The target is a non-specific lipid-transfer protein from Papaveroideae: MAAPPSCNTVLNDLSPCLSYLSDKDPINLSTSCCHGIKELDKVVLEKKDRVTVCECIKSVLPEIGTIDNSRVQILLTKCGTKHKFLPRISSNMNCTK

The starting design is an 82-residue minibinder: MKLTDKQVSEILEEFHRKEAKKAKKNGFTRADVDNHEKMIELGDILWKKFAKLWKKEYGEPTELLQNRFIVKQNLVFSKVFQ

The site is a largely helical surface of the target, where Leu11, Leu18 and Val60 offer hydrophobic contact among polar neighbours such as Asn12, Ser19 and Glu63. The binder lays its fourth helix along this surface, with support from its first and third. All structures and effects here come from computer prediction, and real binding may differ.

Each candidate makes replacements in the binder and is compared with the parent sequence, the best design up to that point.

## Position 9

Does S9A gain or lose affinity? It is predicted to lose it. Ser9, on the binder's first helix, hydrogen-bonds to the target's Glu63. Alanine has no hydroxyl and only grazes the target's Pro62 and Glu63. The missing bond is the likely cost, despite a new one between the binder's Asp34 backbone and the target's Ser32.

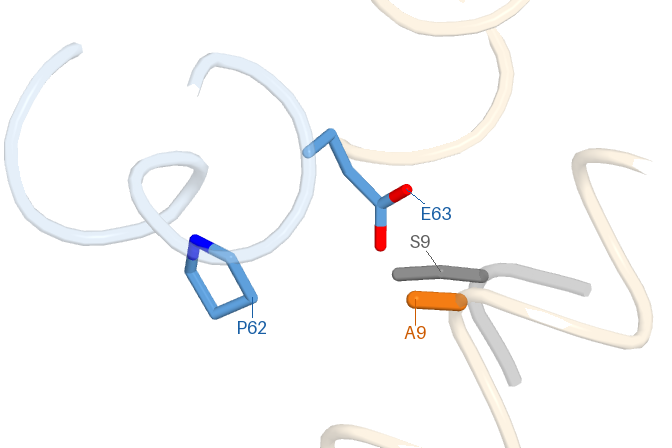
S9A beside the target's Pro62 and Glu63, with the old side chain in gray, the new one in orange and target residues in blue. Each close-up shows one of several predicted models, with close polar atoms joined by dashes; the discussion ignores those that don't recur across predictions.

## Positions 5 and 75

After D5S and L75F, how does the binder compare with the parent sequence? It is expected to bind comparably. On the first helix, serine gives up most of Asp5's contact with the target's Pro62. On the fourth, phenylalanine keeps Leu75's packing against the target's Leu18 and Ile64 and adds Ser19. The changes may offset each other or simply matter little, and neither is kept.

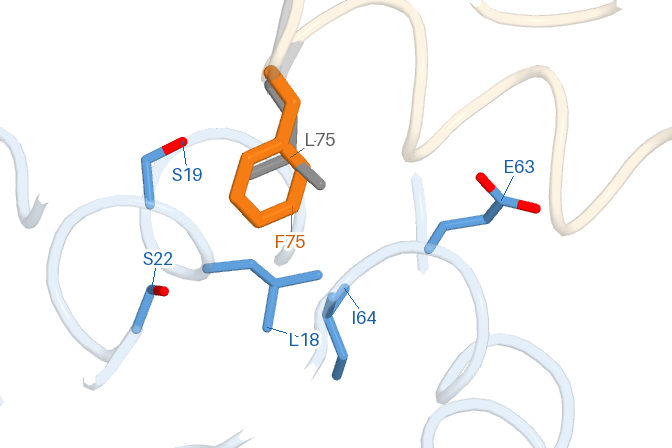
L75F near the target's Leu18, Ser19 and Ile64.

## Positions 5, 12 and 68

Do D5Y, L12Y and R68H compromise binding? In the model, yes. Both tyrosines hydrogen-bond to the target's Glu63, and His68 bonds to Glu63 and the Ser59 backbone. But the binder loses Arg68's salt bridge to Glu63 and its packing on Pro62. Neutral hydrogen bonds may be a poor substitute for that charge pair, though no replacement is tested alone.

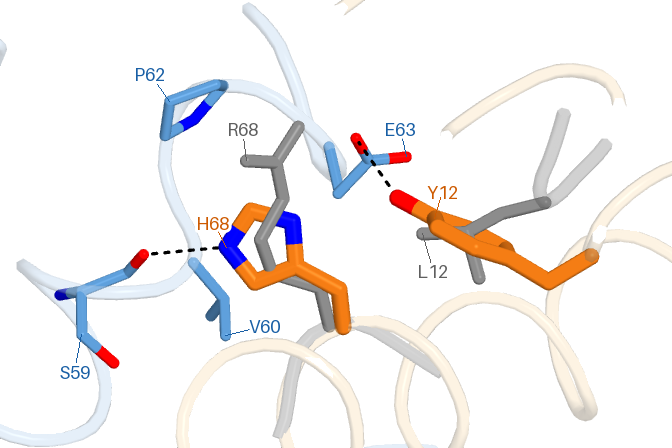
R68H and L12Y around the target's Ser59, Val60, Pro62 and Glu63.

## Positions 36, 40 and 72

Is the candidate with H36Y, I40L and K72M predicted to bind more strongly? No, it appears comparable, so the parent sequence stays. On the third helix, Tyr36 trades histidine's hydrogen bond with the target's Asn12 backbone for one with Asp13, while Leu40 meets Asn12 as isoleucine did. Met72 still touches the target's Glu63 but cannot form lysine's salt bridge, a loss this combination tolerates.

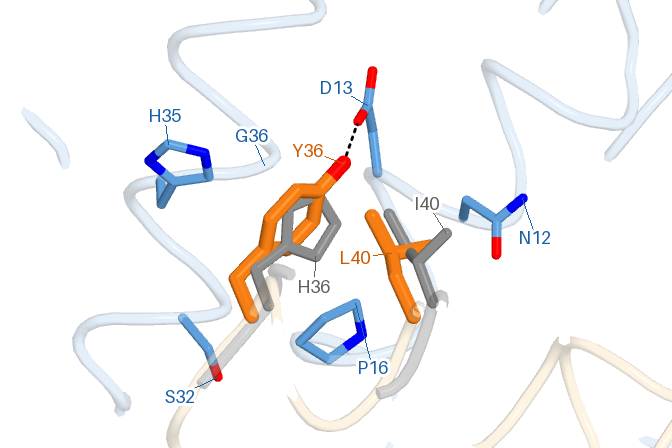
H36Y and I40L near the target's Asn12, Asp13 and His35.

## Positions 36 and 75

What is the predicted consequence of H36L with L75N? Improvement. Leu36 gives up histidine's contacts with the target's Asn12 and Asp13 and rests on Pro16 and His35, whose rings suit a nonpolar partner. Asn75 withdraws from the target's Leu18 and Ile64. Meanwhile, the binder's Asn67 and Asn74 gain hydrogen bonds to the target's Ser59 and Ser19, respectively, suggesting that the fourth helix settles differently. The credit cannot be divided, and both replacements enter the parent sequence.

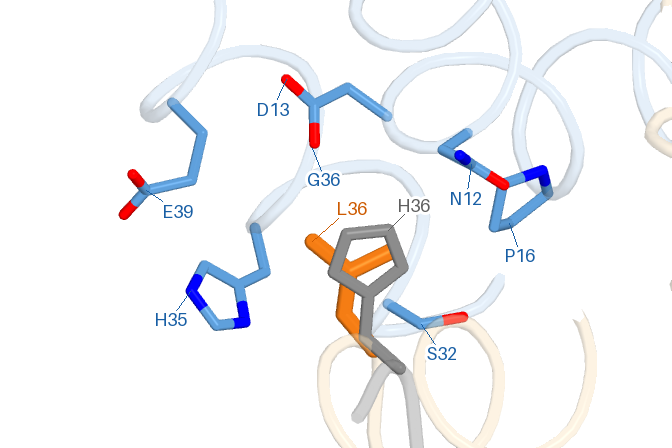
H36L among the target's Asn12, Asp13, Pro16 and His35.

## Positions 40 and 79

How does the candidate with I40L and K79L fare? Far worse, by prediction. Leu40 still meets the target's Asn12, but Leu79, on the fourth helix, loses lysine's salt bridge to the target's Asp25. The binder's newly gained bonds to Ser59 and Ser19 vanish, as does its Leu36 contact with the target's Pro16. Since I40L appeared earlier without net harm, K79L is the likelier cause, although the background has changed.

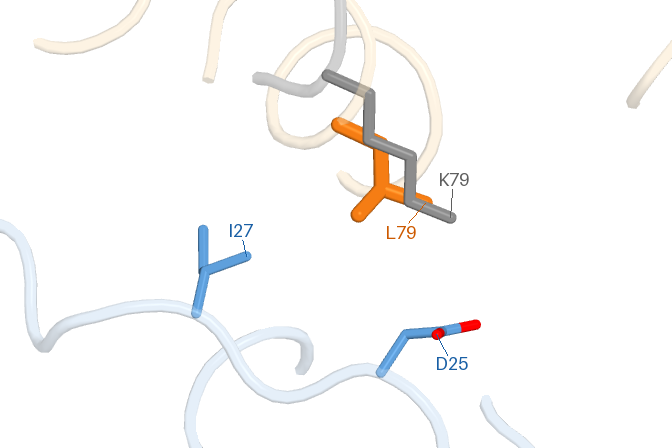
K79L beside the target's Asp25 and Ile27.

## Positions 36, 40 and 79

Is affinity gained or lost with L36H, I40H and K79E? The model says lost. His36 recovers its original contacts but leaves the target's Pro16, and His40 hydrogen-bonds to the target's Asn8 and Asn12. Glu79 carries the same charge as the target's Asp25 and makes no lasting contact. The added bonds apparently do not repay the lost packing and charge pairing.

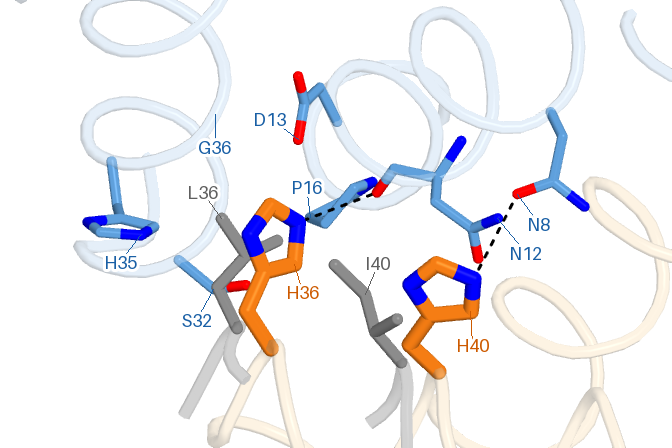
L36H and I40H near the target's Asn8, Asn12, Asp13 and His35.

## Positions 40 and 66

Following I40V and Q66Y, how does binding compare? It is predicted to be much worse. The smaller Val40 still reaches the target's Asn12, and Tyr66 turns a glancing contact with the target's Asn8 into packing and a hydrogen bond. Further along the fourth helix, however, the binder's Val71, Asn74 and Ser78 lose contacts with the target's Glu63, Ser19 and Ile27, respectively. A local gain may come at the expense of the whole helix's fit.

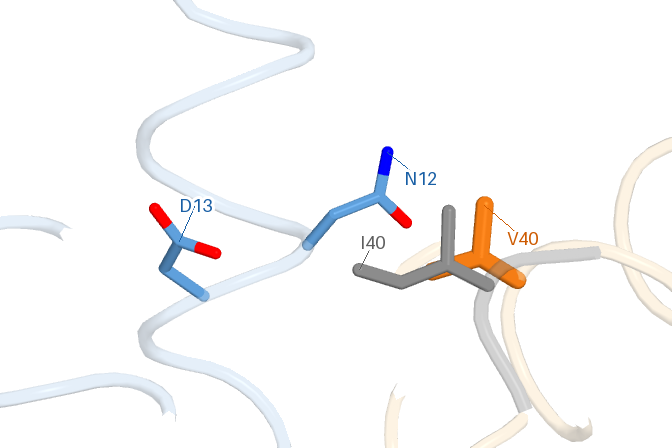
I40V beside the target's Asn12 and Asp13.

## Positions 36, 68 and 72

Do L36E, R68Q and K72R compromise binding? Yes, the computed loss is large. Glu36 hydrogen-bonds to the target's His35 but leaves Pro16 and brings a negative charge close to Asp13. Arg72 preserves lysine's salt bridge to the target's Glu63, whereas neutral Gln68 cannot preserve arginine's. Repulsion and lost attraction plausibly both contribute.

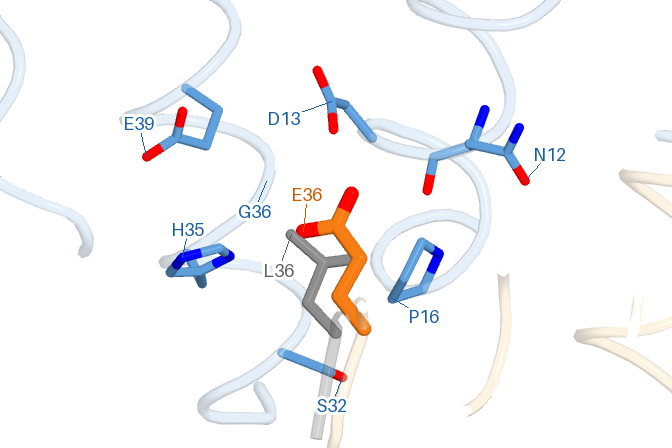
L36E near the target's Asp13, Pro16 and His35.

## Position 74

Is N74Q predicted to bind more strongly? Yes, and it joins the parent sequence. Glutamine, one carbon longer, keeps asparagine's packing on the target's Ser15 and Pro16 but drops the hydrogen bond to Ser19. The binder's Lys79 also loses its salt bridge, so neither interaction is indispensable. The benefit may lie in hydrophobic packing, as the binder's Arg68 returns to the target's Val60, and its Val71 to the target's Leu18.

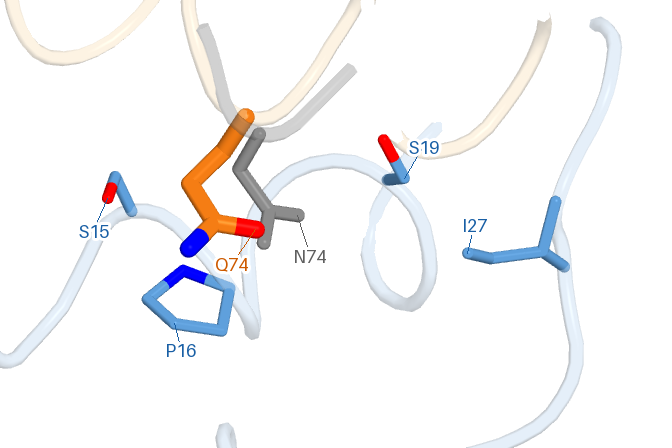
N74Q beside the target's Ser15, Pro16 and Ser19.

## Position 71

What verdict describes the expected effect of V71M? Decline, and a steep one. The binder's Val71 sits in the middle of the interface, against the target's Leu11, Ser15, Leu18, Val60, Glu63 and Ile64. Methionine retains all of these but Glu63. That small difference hardly explains the drop, but a long, flexible side chain may fit poorly where a compact one sat.

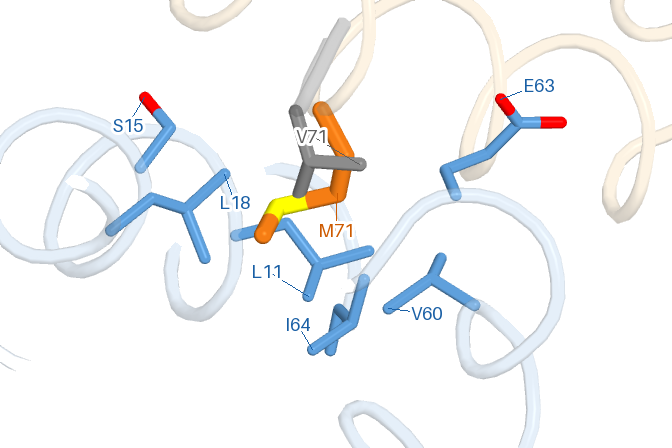
V71M among the target's Leu11, Ser15, Leu18, Val60, Glu63 and Ile64.

## Position 41

How does E41A fare against the target? About equally, in the prediction. Neither glutamate nor alanine makes lasting target contact from this spot on the third helix, so there is little to gain or lose. The parent sequence keeps Glu41.

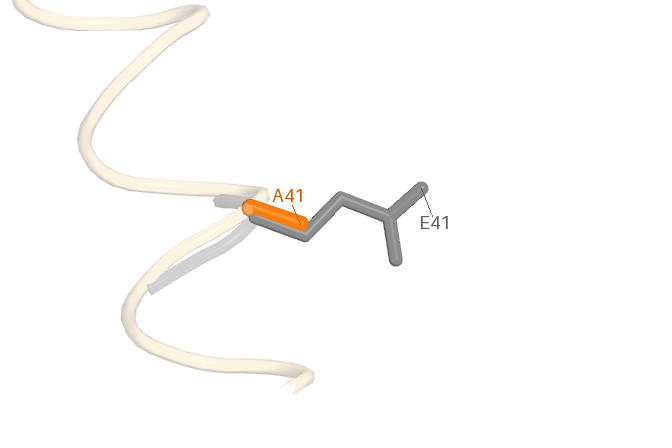
E41A, with no target residue near enough to be drawn.

## Positions 40 and 74

Do I40F and Q74N raise or lower affinity? They are predicted to lower it. Phe40 extends its packing from the target's Asn12 to Asn8. Asn74 recovers its bond to the target's Ser19, and the binder's Lys79 pairs with Asp25 again, while its Val71 loses the target's Glu63. Undoing the helpful N74Q could account for the decline, leaving phenylalanine's own effect unclear.

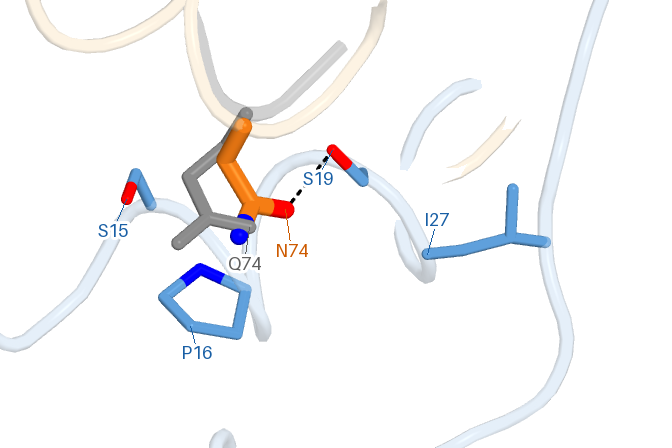
Q74N near the target's Ser15, Pro16 and Ser19.

## Positions 30, 73 and 78

With R30Q, Q73K and S78E, how does the binder compare? It is expected to bind better, and all three replacements are carried forward. Position 30, on the second helix, stays clear of the target, and Lys73 only brushes the target's Asn12. Glu78 reaches where the short serine did not, hydrogen-bonding to the target's Ser19. The binder's Asp34 also gains bonds to the target's Ser32. These polar contacts at the rim may explain the gain, but no replacement is isolated.

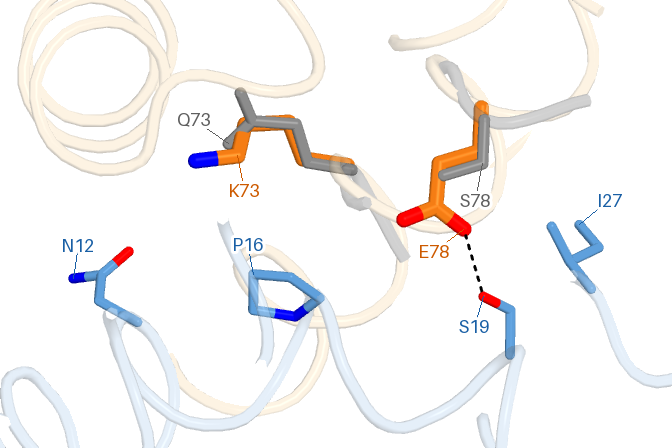
S78E and Q73K near the target's Asn12, Pro16, Ser19 and Ile27.

## Positions 67 and 71

Is binding compromised by N67M and V71M? Yes, severely, according to the model. Met67 adds packing on the target's Cys7 and Val60 but gives up asparagine's hydrogen bond to Ser59. Met71 touches the target's Ser15 and Ile64 but again loses Glu63. V71M was very costly alone, so it may explain much of this result.

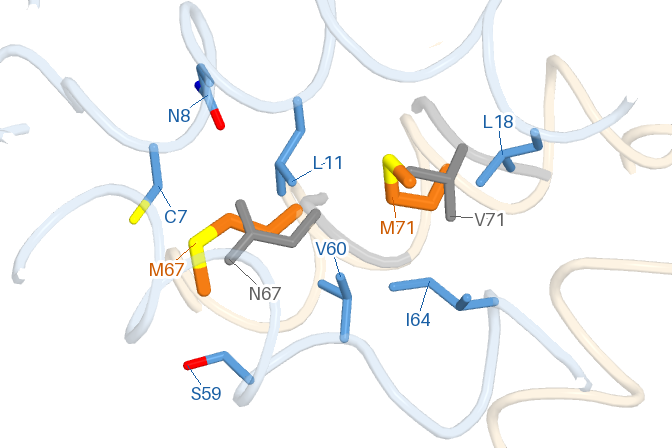
V71M and N67M among the target's Cys7, Leu11, Leu18, Ser59 and Val60.

## Position 34

Does D34E strengthen predicted binding? No, it appears to weaken it. Asp34, on the binder's second helix, hydrogen-bonds to the target's Thr31 and to both the side chain and backbone of Ser32. Glutamate has the same charge but scarcely meets either residue. Its extra carbon probably puts the carboxylate out of position.

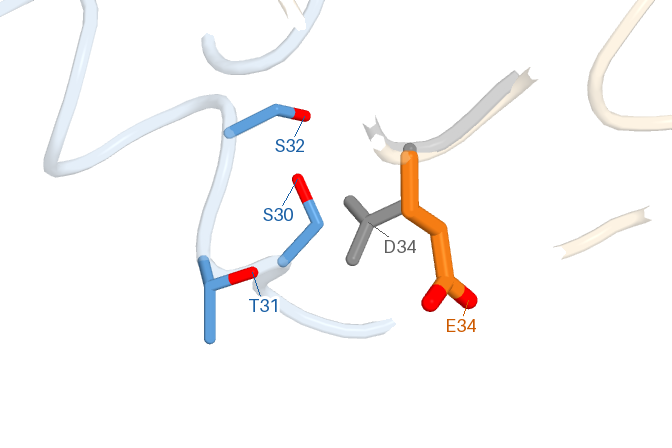
D34E beside the target's Ser30, Thr31 and Ser32.

## Positions 35 and 36

What do N35I and L36I do to predicted binding? Decline, by a wide margin. In the parent sequence, the loop residue Asn35 skims the target's Ser32, while Leu36 packs on the target's Pro16 and His35. The candidate has no reliable binding arrangement, so its contacts cannot be read. Isoleucine branches close to the backbone, and a pair of them might distort the turn into the third helix.

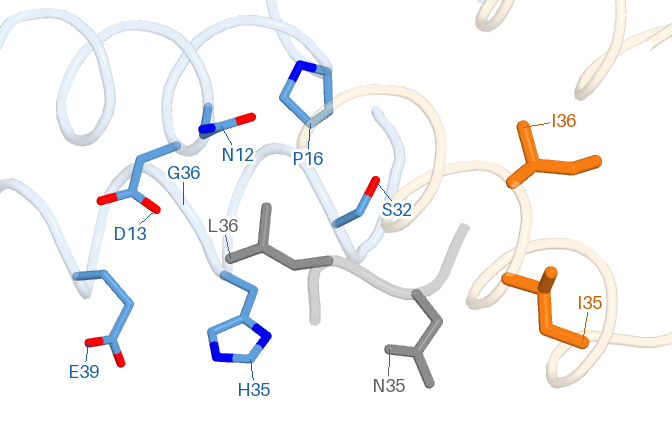
L36I and N35I overlaid on the parent sequence's pose, near the target's Pro16, Ser32 and His35.

## What this target wants

The best design overall carries R30Q, H36L, Q73K, N74Q, L75N and S78E. It is predicted to bind far better than the start, with a confidently modelled interface.

Its sequence is: MKLTDKQVSEILEEFHRKEAKKAKKNGFTQADVDNLEKMIELGDILWKKFAKLWKKEYGEPTELLQNRFIVKKQNVFEKVFQ

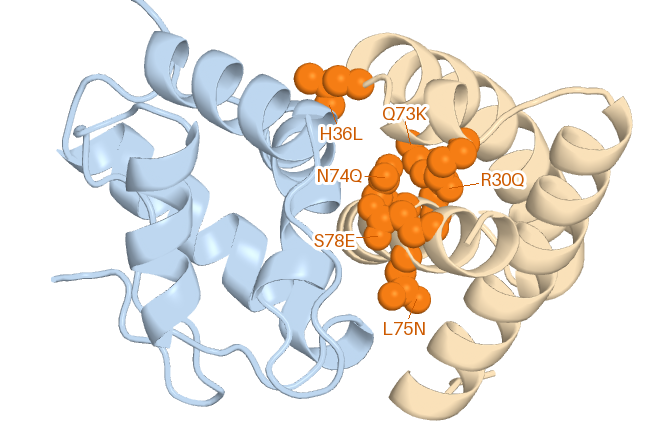
The final complex, with the target in pale blue, the binder in pale orange and side chains that differ from the start as orange spheres.

The predictions favor a compact hydrophobic centre on the binder's fourth helix, with Val71 against the target's Leu11, Leu18 and Val60, and Ile70 alongside. Nearby, they favor the binder's Gln74 over the target's Ser15 and Pro16. Leu36 on the target's Pro16 and His35 also seems suitable, though it is never tested alone. No candidate that replaces the binder's Ile40 improves on its parent sequence.

Around that centre, the model favors polar side chains of the right charge and reach. The target's Glu63 takes a hydrogen bond from the binder's Ser9 and salt bridges from its Arg68 and Lys72, of which Lys72 looks more expendable. The binder's short Asp34 suits the target's Thr31 and Ser32, while its Asn67 and Glu78 meet the target's Ser59 and Ser19.

The clearest changes to avoid in the binder, as predicted, are methionine at 71, glutamate at 34 and alanine at 9. Evidence from combined replacements also argues against removing the positive charge at 68, placing an acid at 36 near the target's Asp13, or pairing isoleucines at 35 and 36. Extra contacts alone are a poor guide, since several candidates add them and still lose predicted affinity.